The target is the DUF4398 domain-containing protein from Leptospirillum ferriphilum.

Target sequence: MGEVCRRGGVLLSMILLIFSGCAQTESLAGNHQAARLDFQRQGKELEKKAFRDSARSEHIKAALLYSDAATLLLKAAQESSLLGNTVRVERETRLAAHDFVKASDESLKAGDFGSSQ

Starting minibinder sequence: MKTEKEVTEEAKEEALKVARKNGLELAEARFVAFQIVMELSKNFSLATQGRILKAVLNYIDEVYEEEAK

Backbone model:
Amino acid sequence: MGEVCRRGGVLLSMILLIFSGCAQTESLAGNHQAARLDFQRQGKELEKKAFRDSARSEHIKAALLYSDAATLLLKAAQESSLLGNTVRVERETRLAAHDFVKASDESLKAGDFGSSQ
Amino acid sequence: MKTEKEVTEEAKEEALKVARKNGLELAEARFVAFQIVMELSKNFSLATQGRILKAVLNYIDEVYEEEAK
Repeated sequence: MGEVCRRGGVLLSMILLIFSGCAQTESLAGNHQAARLDFQRQGKELEKKAFRDSARSEHIKAALLYSDAATLLLKAAQESSLLGNTVRVERETRLAAHDFVKASDESLKAGDFGSSQ
Repeated sequence: MKTEKEVTEEAKEEALKVARKNGLELAEARFVAFQIVMELSKNFSLATQGRILKAVLNYIDEVYEEEAK
């Protein structure tokens, strides 16, 4: 019963993203560009912190920071979609996926928190 | 609780369904697939979420490559 509502919520989010592309022709385009750049900047800062924590063998901390960086880059991709910039959506989504894979790799490096490797 | 395999297959199915319903290009389909994976796998470890994400994104890439033939 509640599973259908949750699936509907995911679909509505994607539908809103597509329809928001139409809305980017409004006077708010400058705000979306500023938000995109800020999310990208924040994501890059977290990537740097995660790299340093990984170099110090603080792999749990690095994993969480890479996961947060991935989330910020997905938010940047959403802003790029609202701007109608498909090239940036592709690039920011790839960066987000890369950071999330690094988060997964760092979680595995933390040792026996998962079952196997 | 759903297994890693069940969540992976569910995410593939839902992502492709949304992509086809809305006529999404590959970049948009990957974005939607990522969001679906994050939602369906939120209670798993990061290691498991990463495996699911890789599998789902590879699947979407393969489907779009095959359809381009």

Every structure and binding outcome here is a computational prediction, with nothing measured in the laboratory.

Q: In binder helix 2, Ala27 rests against target Glu90, while Glu28 has no steady partner. Are A27E and E28S predicted to leave binding intact?

A: No, they impair predicted binding, and the candidate has no reliable placement on the target. Glu27 would bring a negative charge beside target Glu90, so repulsion is plausible, though E28S may contribute. The starting design stays.

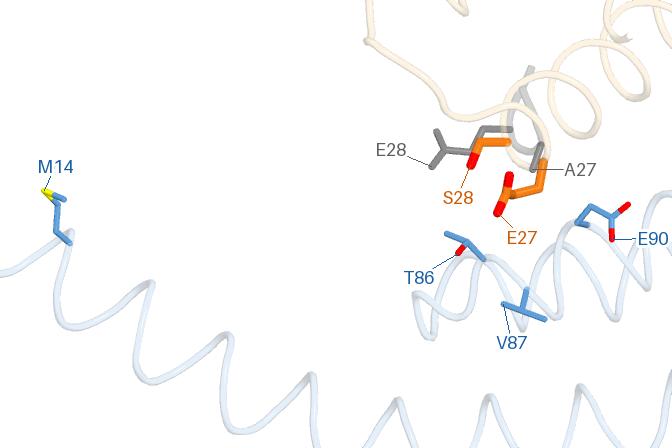
A27E and E28S near target Met14, Thr86, Val87 and Glu90, with old side chains gray, new ones orange and target residues blue. Here and below, any dashes link polar atoms that lie close in one sampled model; the text follows the consensus of the predictions, so the two can differ.

Q: Binder Phe31, in helix 2, lies against target Leu74, Ala77 and Gln78. With F31I and, at the unengaged Glu28, E28F, does the candidate retain less predicted affinity than the best design so far?

A: Yes, far less, and its contacts cannot be assigned. Isoleucine is hydrophobic but may be too short to cover the patch beneath the ring. The added bulk at position 28 could also interfere.

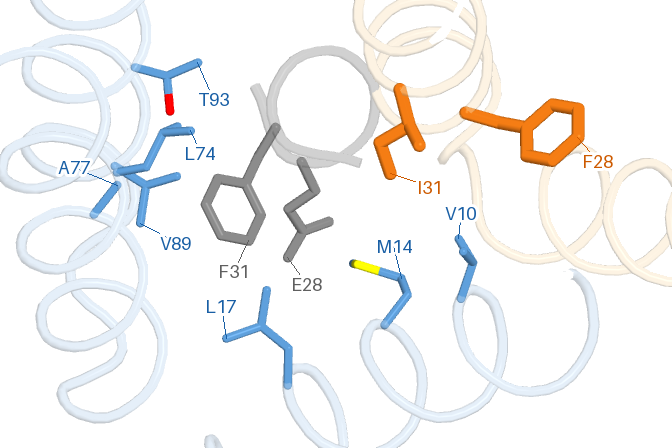
F31I and E28F overlaid on the earlier pose, with target residues including Leu74, Ala77 and Val89.

Q: Binder Asn22 in helix 1 grazes target Ile15, and Gly50 in helix 3 just reaches target Phe100 and Ser104. Would you expect N22L with G50S to bind more tightly or more loosely?

A: More loosely in the prediction, with no clear bound arrangement. Glycine lets helices approach closely, so even serine might crowd this spot, although the effect of N22L cannot be separated out.

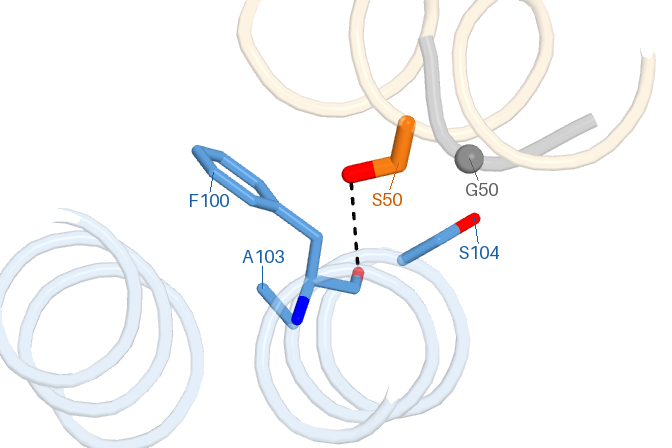
G50S beside target Phe100, Ala103 and Ser104.

Q: Binder Leu46 in helix 3 nestles among target Ala63, Ser67 and Phe100, while Glu10 in helix 1 makes no lasting contact. Should E10Q with L46H be considered a predicted gain in binding?

A: No, the candidate loses predicted binding, and its position is uncertain. A polar histidine ring probably suits this largely nonpolar patch less well than leucine, though E10Q is not tested alone.

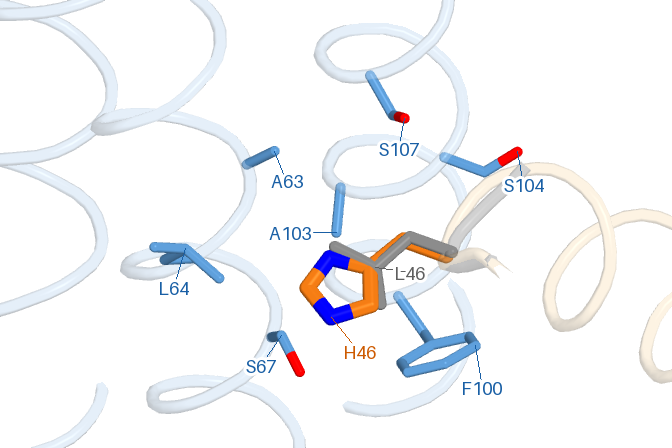
L46H overlaid on the earlier pose, with target residues including Ala63, Ser67 and Phe100.

Q: Binder Ala47 in helix 3 touches target Leu108 and hydrogen-bonds through its backbone to target Ser104. Does A47D, together with E10Q, leave modelled binding intact?

A: No, modelled binding is severely impaired, and no dependable complex emerges. Aspartate is costly to strip of water, and burying it beside a leucine seems a likelier cause than the mutation at position 10.

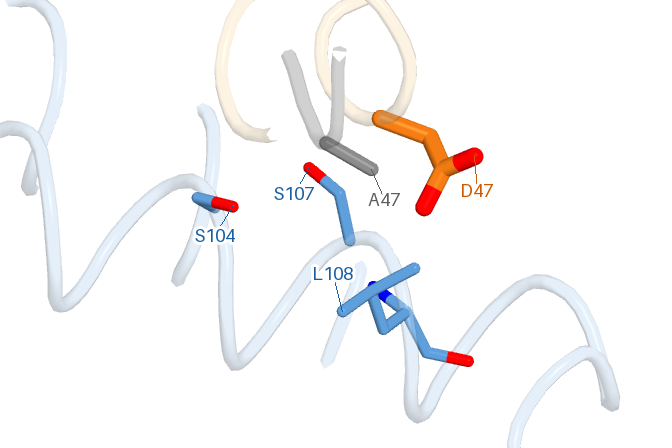
A47D beside target Ser104, Ser107 and Leu108.

Q: Binder Leu53 in helix 3 meets target Ala97 and Phe100. Does the candidate with L53W and E10Q retain less computed affinity than the best design so far?

A: Yes, it retains less, and how it docks is unclear. Tryptophan may be too large for the space leucine fills, although a contribution from E10Q remains possible.

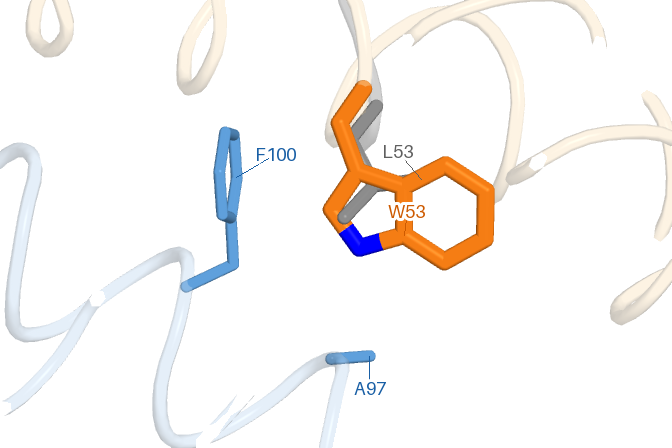
L53W beside target Ala97 and Phe100.

Q: F31E alone replaces the binder ring that covers target Leu74, Ala77 and Gln78. Could you tell me whether this candidate is predicted to bind more tightly or more loosely?

A: More loosely, with no trustworthy pose. The predicted loss belongs to position 31, probably because a charged carboxylate cannot replace a broad nonpolar face against leucine and alanine.

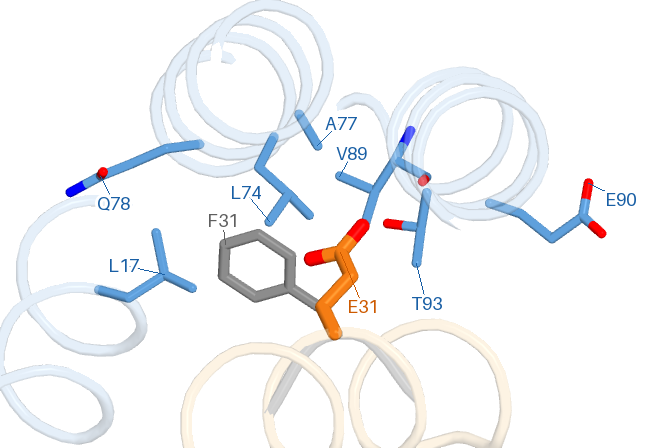
F31E overlaid on the earlier pose, with target residues including Leu74, Ala77 and Gln78.

Q: Neither Glu10 nor Glu28 of the binder steadily touches the target. Should E10K with E28H count as a predicted gain in binding?

A: No, predicted binding is about the same. The binder shifts, and His28 hydrogen-bonds to target Ser81 and leans on Val89, while binder Lys10 remains unengaged. The contacts do not explain why no benefit follows. The starting design is still the best design so far.

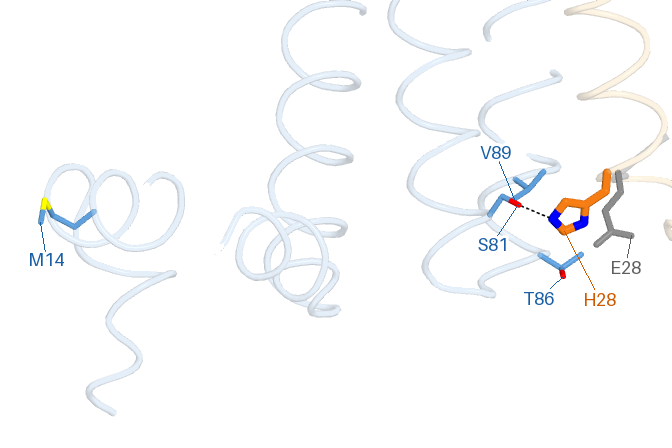
E28H near target Met14, Ser81, Thr86 and Val89.

Q: Binder Ile36 in helix 2 has no consistent contact with the target. Does I36T leave predicted binding intact?

A: Yes, and it improves it. Thr36 has no steady partner either, but the pose shifts and the backbone of binder Leu46 gains a hydrogen bond to target Ser104. The smaller, more polar side chain may act indirectly, by changing how the helices settle. I36T is carried forward.

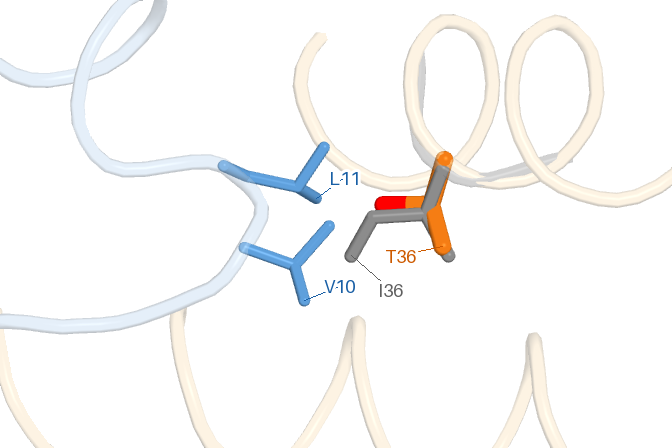
I36T with target Val10 and Leu11.

Q: Binder Gln49 in helix 3 lies against target Phe100. Does the Q49Y candidate retain less predicted affinity than the best design so far?

A: Yes, much less, and it finds no convincing placement. Pairing two aromatic rings can be favorable, but a rigid tyrosine may not fit where a slender, flexible side chain does.

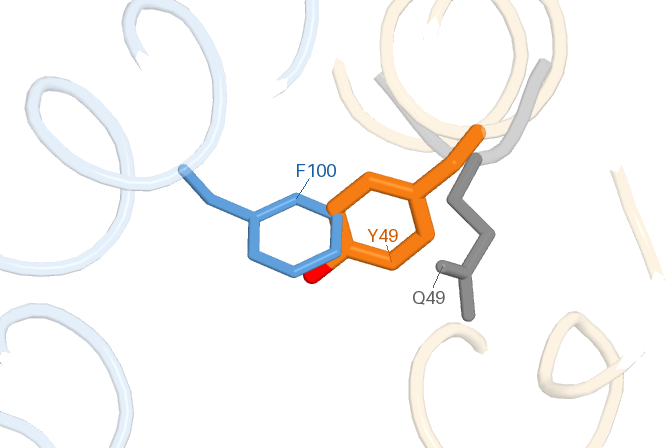
Q49Y overlaid on the earlier pose beside target Phe100.

Q: Binder Asn22 now brushes target Arg6, and Ala27 still meets target Glu90. Would you expect N22Q with A27F to bind more tightly or more loosely?

A: Far more loosely by prediction, with the bound geometry unresolved. Both larger replacements for Ala27 accompany losses, which suggests limited room, though each comes with a second mutation.

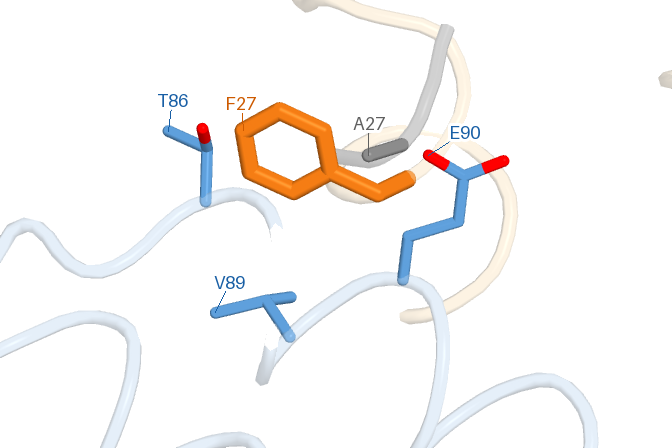
A27F near target Thr86, Val89 and Glu90.

Q: Binder Thr36 makes no lasting target contact. Should T36V, which swaps its hydroxyl for a methyl group, be considered a predicted gain in binding?

A: No, it loses predicted binding. Yet binder Val36 and Glu14 now touch target Leu11, and binder Leu24 reaches target Phe19, so added contacts alone do not explain the result. Threonine outperforms both isoleucine and the similarly sized valine, suggesting that its polarity matters. Thr36 stays.

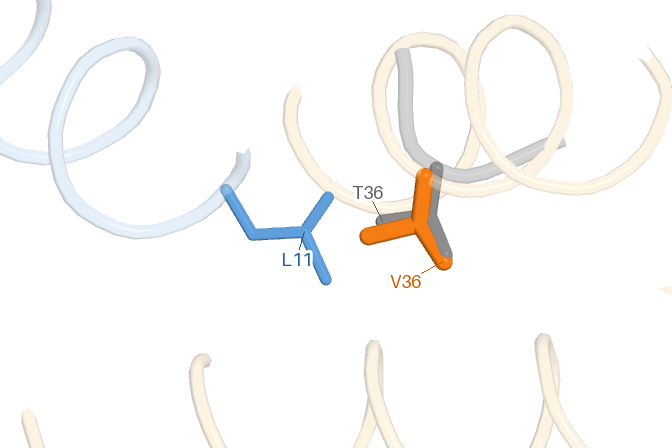
T36V beside target Leu11.

Q: Binder Lys21 in helix 1 has no regular partner, whereas Ala47 engages target Ser104 and Leu108. Do K21V and A47M leave computed binding intact?

A: No, computed binding falls sharply, leaving no reliable pose. Nonpolar methionine, like charged aspartate, accompanies a large loss at position 47. Size may therefore be the shared problem, although neither mutation is tested alone.

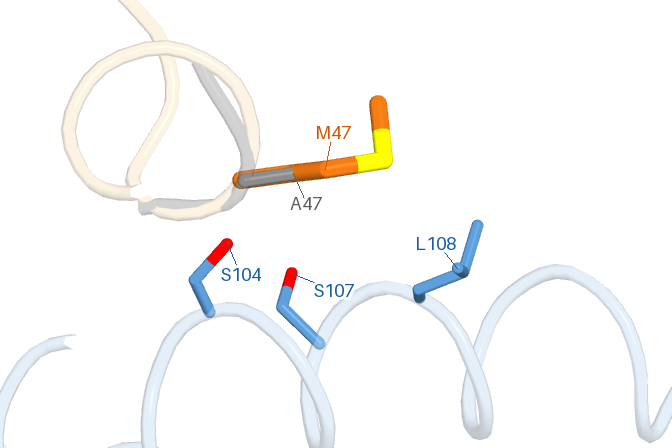
A47M beside target Ser104, Ser107 and Leu108.

Q: Binder Leu46 contacts target Ala63, Ser67 and Phe100, and its backbone hydrogen-bonds to Ser104. Does the L46M candidate retain less predicted affinity than the best design so far?

A: Yes, it retains less. Met46 keeps the packing partners and adds target Ala103, but the hydrogen bond disappears. Branched leucine may seat the backbone better than the longer, more flexible methionine.

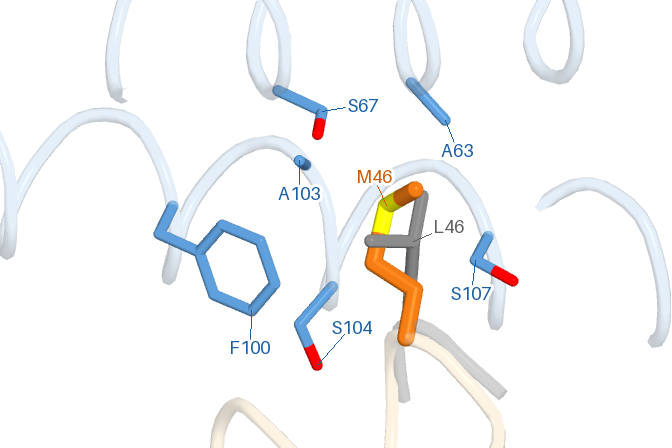
L46M among target residues including Ala63, Ser67, Phe100, Ala103 and Ser104.

Q: Binder Met38 in helix 2 and Leu53 in helix 3 both touch target Phe100, and Leu53 also meets target Ala97. Is M38K with L53E predicted to bind more tightly or more loosely?

A: Much more loosely, and the modelled complex is too uncertain to show contacts. Charged groups probably disrupt the nonpolar cover around target Phe100, but either mutation could be responsible.

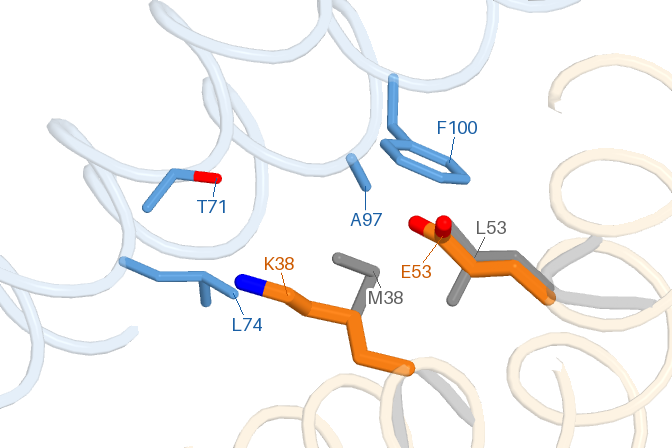
L53E and M38K overlaid on the earlier pose near target Thr71, Leu74, Ala97 and Phe100.

Q: Binder Glu28 and Glu67, the latter near the end of helix 3, both lack steady target contacts. Should E28H with E67D be considered a predicted gain in binding?

A: Yes, the candidate gains predicted binding. The pose shifts, and His28 again hydrogen-bonds to target Ser81 and rests on Val89, while binder Asp67 finds no partner. Histidine is a plausible contributor, but it was neutral alongside E10K before I36T was adopted, so the surrounding sequence seems to matter. Both mutations are carried forward.

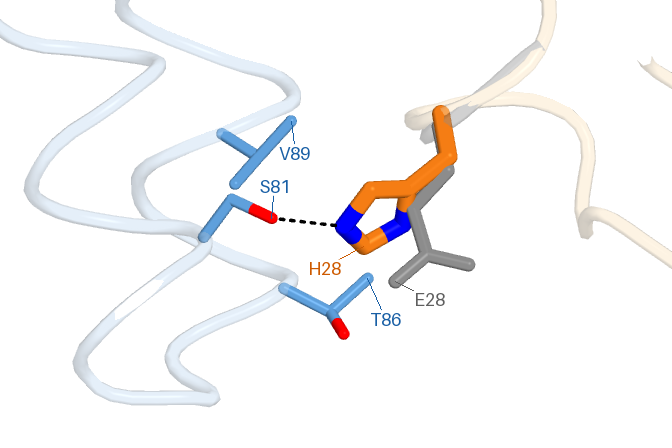
E28H near target Ser81, Thr86 and Val89.

Q: Binder His28 now engages both Ser81 and Val89 of the target. Does H28N leave predicted binding intact?

A: No, it greatly impairs it. Asn28 preserves the hydrogen bond to Ser81 but loses the contact with Val89. This suggests that the ring's packing matters and a hydrogen bond alone is insufficient. His28 stays.

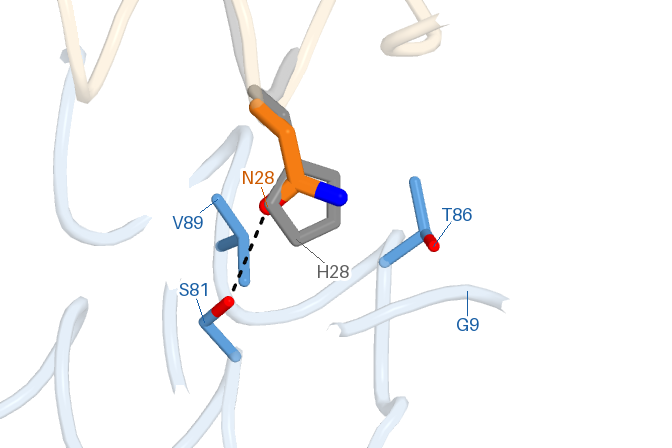
H28N near target Gly9, Ser81, Thr86 and Val89.

Q: Binder Phe34 in helix 2 sits among target Leu74, Ala96, Ala97 and Phe100, while Glu14 in helix 1 only skims target Leu11. Does E14A with F34H retain less computed affinity than the best design so far?

A: Yes, far less, and no well-defined pose remains. The smaller, more polar histidine probably fills this hydrophobic hollow poorly, although E14A may share responsibility.

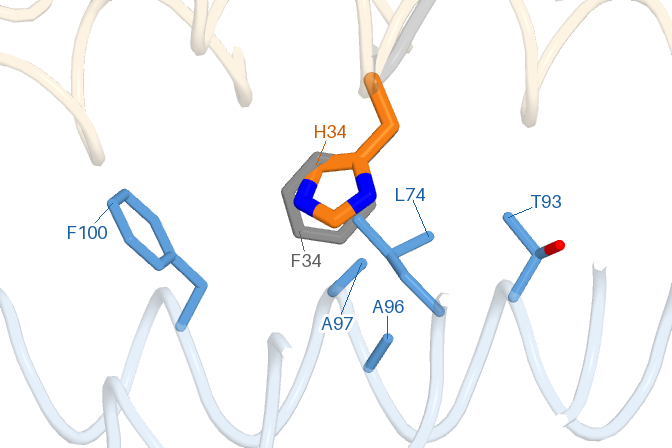
F34H overlaid on the earlier pose near target Leu74, Thr93, Ala96, Ala97 and Phe100.

Q: Binder Phe34 occupies that same hollow, and binder Gln49 rests on target Phe100. Could you tell me whether F34Y with Q49R is predicted to bind more tightly or more loosely?

A: Far more tightly in the prediction. Tyr34 keeps contact with target Leu74, Ala96 and Ala97, gives up Phe100, and adds a hydrogen bond to the backbone of Ala96. Binder Arg49 still lies against target Phe100. Tyrosine may add a polar anchor to a full-sized ring, and arginine's flexible chain and positive charge may suit an aromatic neighbor. Neither can be credited alone, and both are kept.

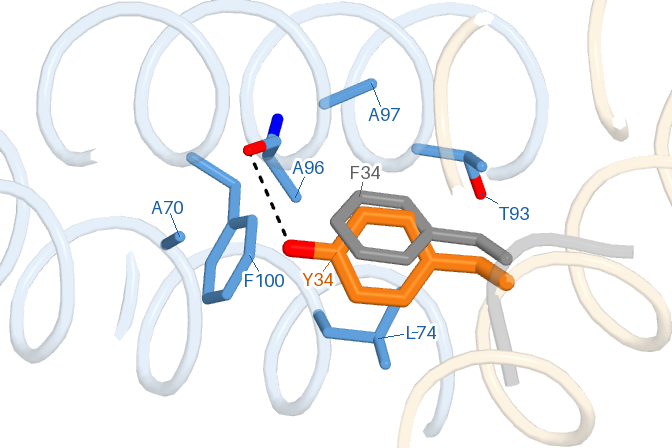
F34Y among target Ala70, Leu74, Thr93, Ala96, Ala97 and Phe100.

The best design overall carries E28H, F34Y, I36T, Q49R and E67D. It is predicted to bind far better than the starting design, and its interface is modelled with confidence.

Final sequence: MKTEKEVTEEAKEEALKVARKNGLELAHARFVAYQTVMELSKNFSLATRGRILKAVLNYIDEVYEEDAK

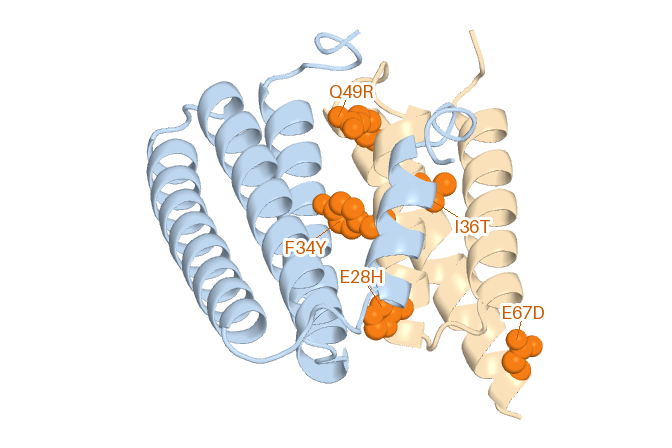
The whole final complex, with the target pale blue, the binder pale orange and side chains that differ from the start as orange spheres.

The predictions favor a binder whose helices 2 and 3 present a closely fitted, mostly nonpolar face with a few well-placed hydrogen bonds. On helix 2, that means rings: His28 against target Ser81 and Val89, Phe31 over target Leu74, Ala77 and Gln78, and Tyr34 reaching the backbone of target Ala96. Around target Phe100, they favor the binder's hydrophobic Met38, Leu46 and Leu53, with a flexible side chain such as arginine at 49.

Small residues appear to suit binder positions 27, 47 and 50, and the backbones of Leu46 and Ala47 hydrogen-bond to target Ser104. Threonine is preferred at binder position 36 despite making no steady contact. Binder Lys54 touches target Val101, and binder Arg30 sits near the like-charged target Arg94, but neither position is tested.

The predictions argue against acidic residues at binder positions 27, 31, 47 and 53, added bulk at 27, 47, 50 and 53, tyrosine at 49, and histidine at 34 or 46, though many of these warnings rest on paired mutations. Even mild replacements for Leu46 or His28 are disfavored, so shape appears to matter here as well as chemical character.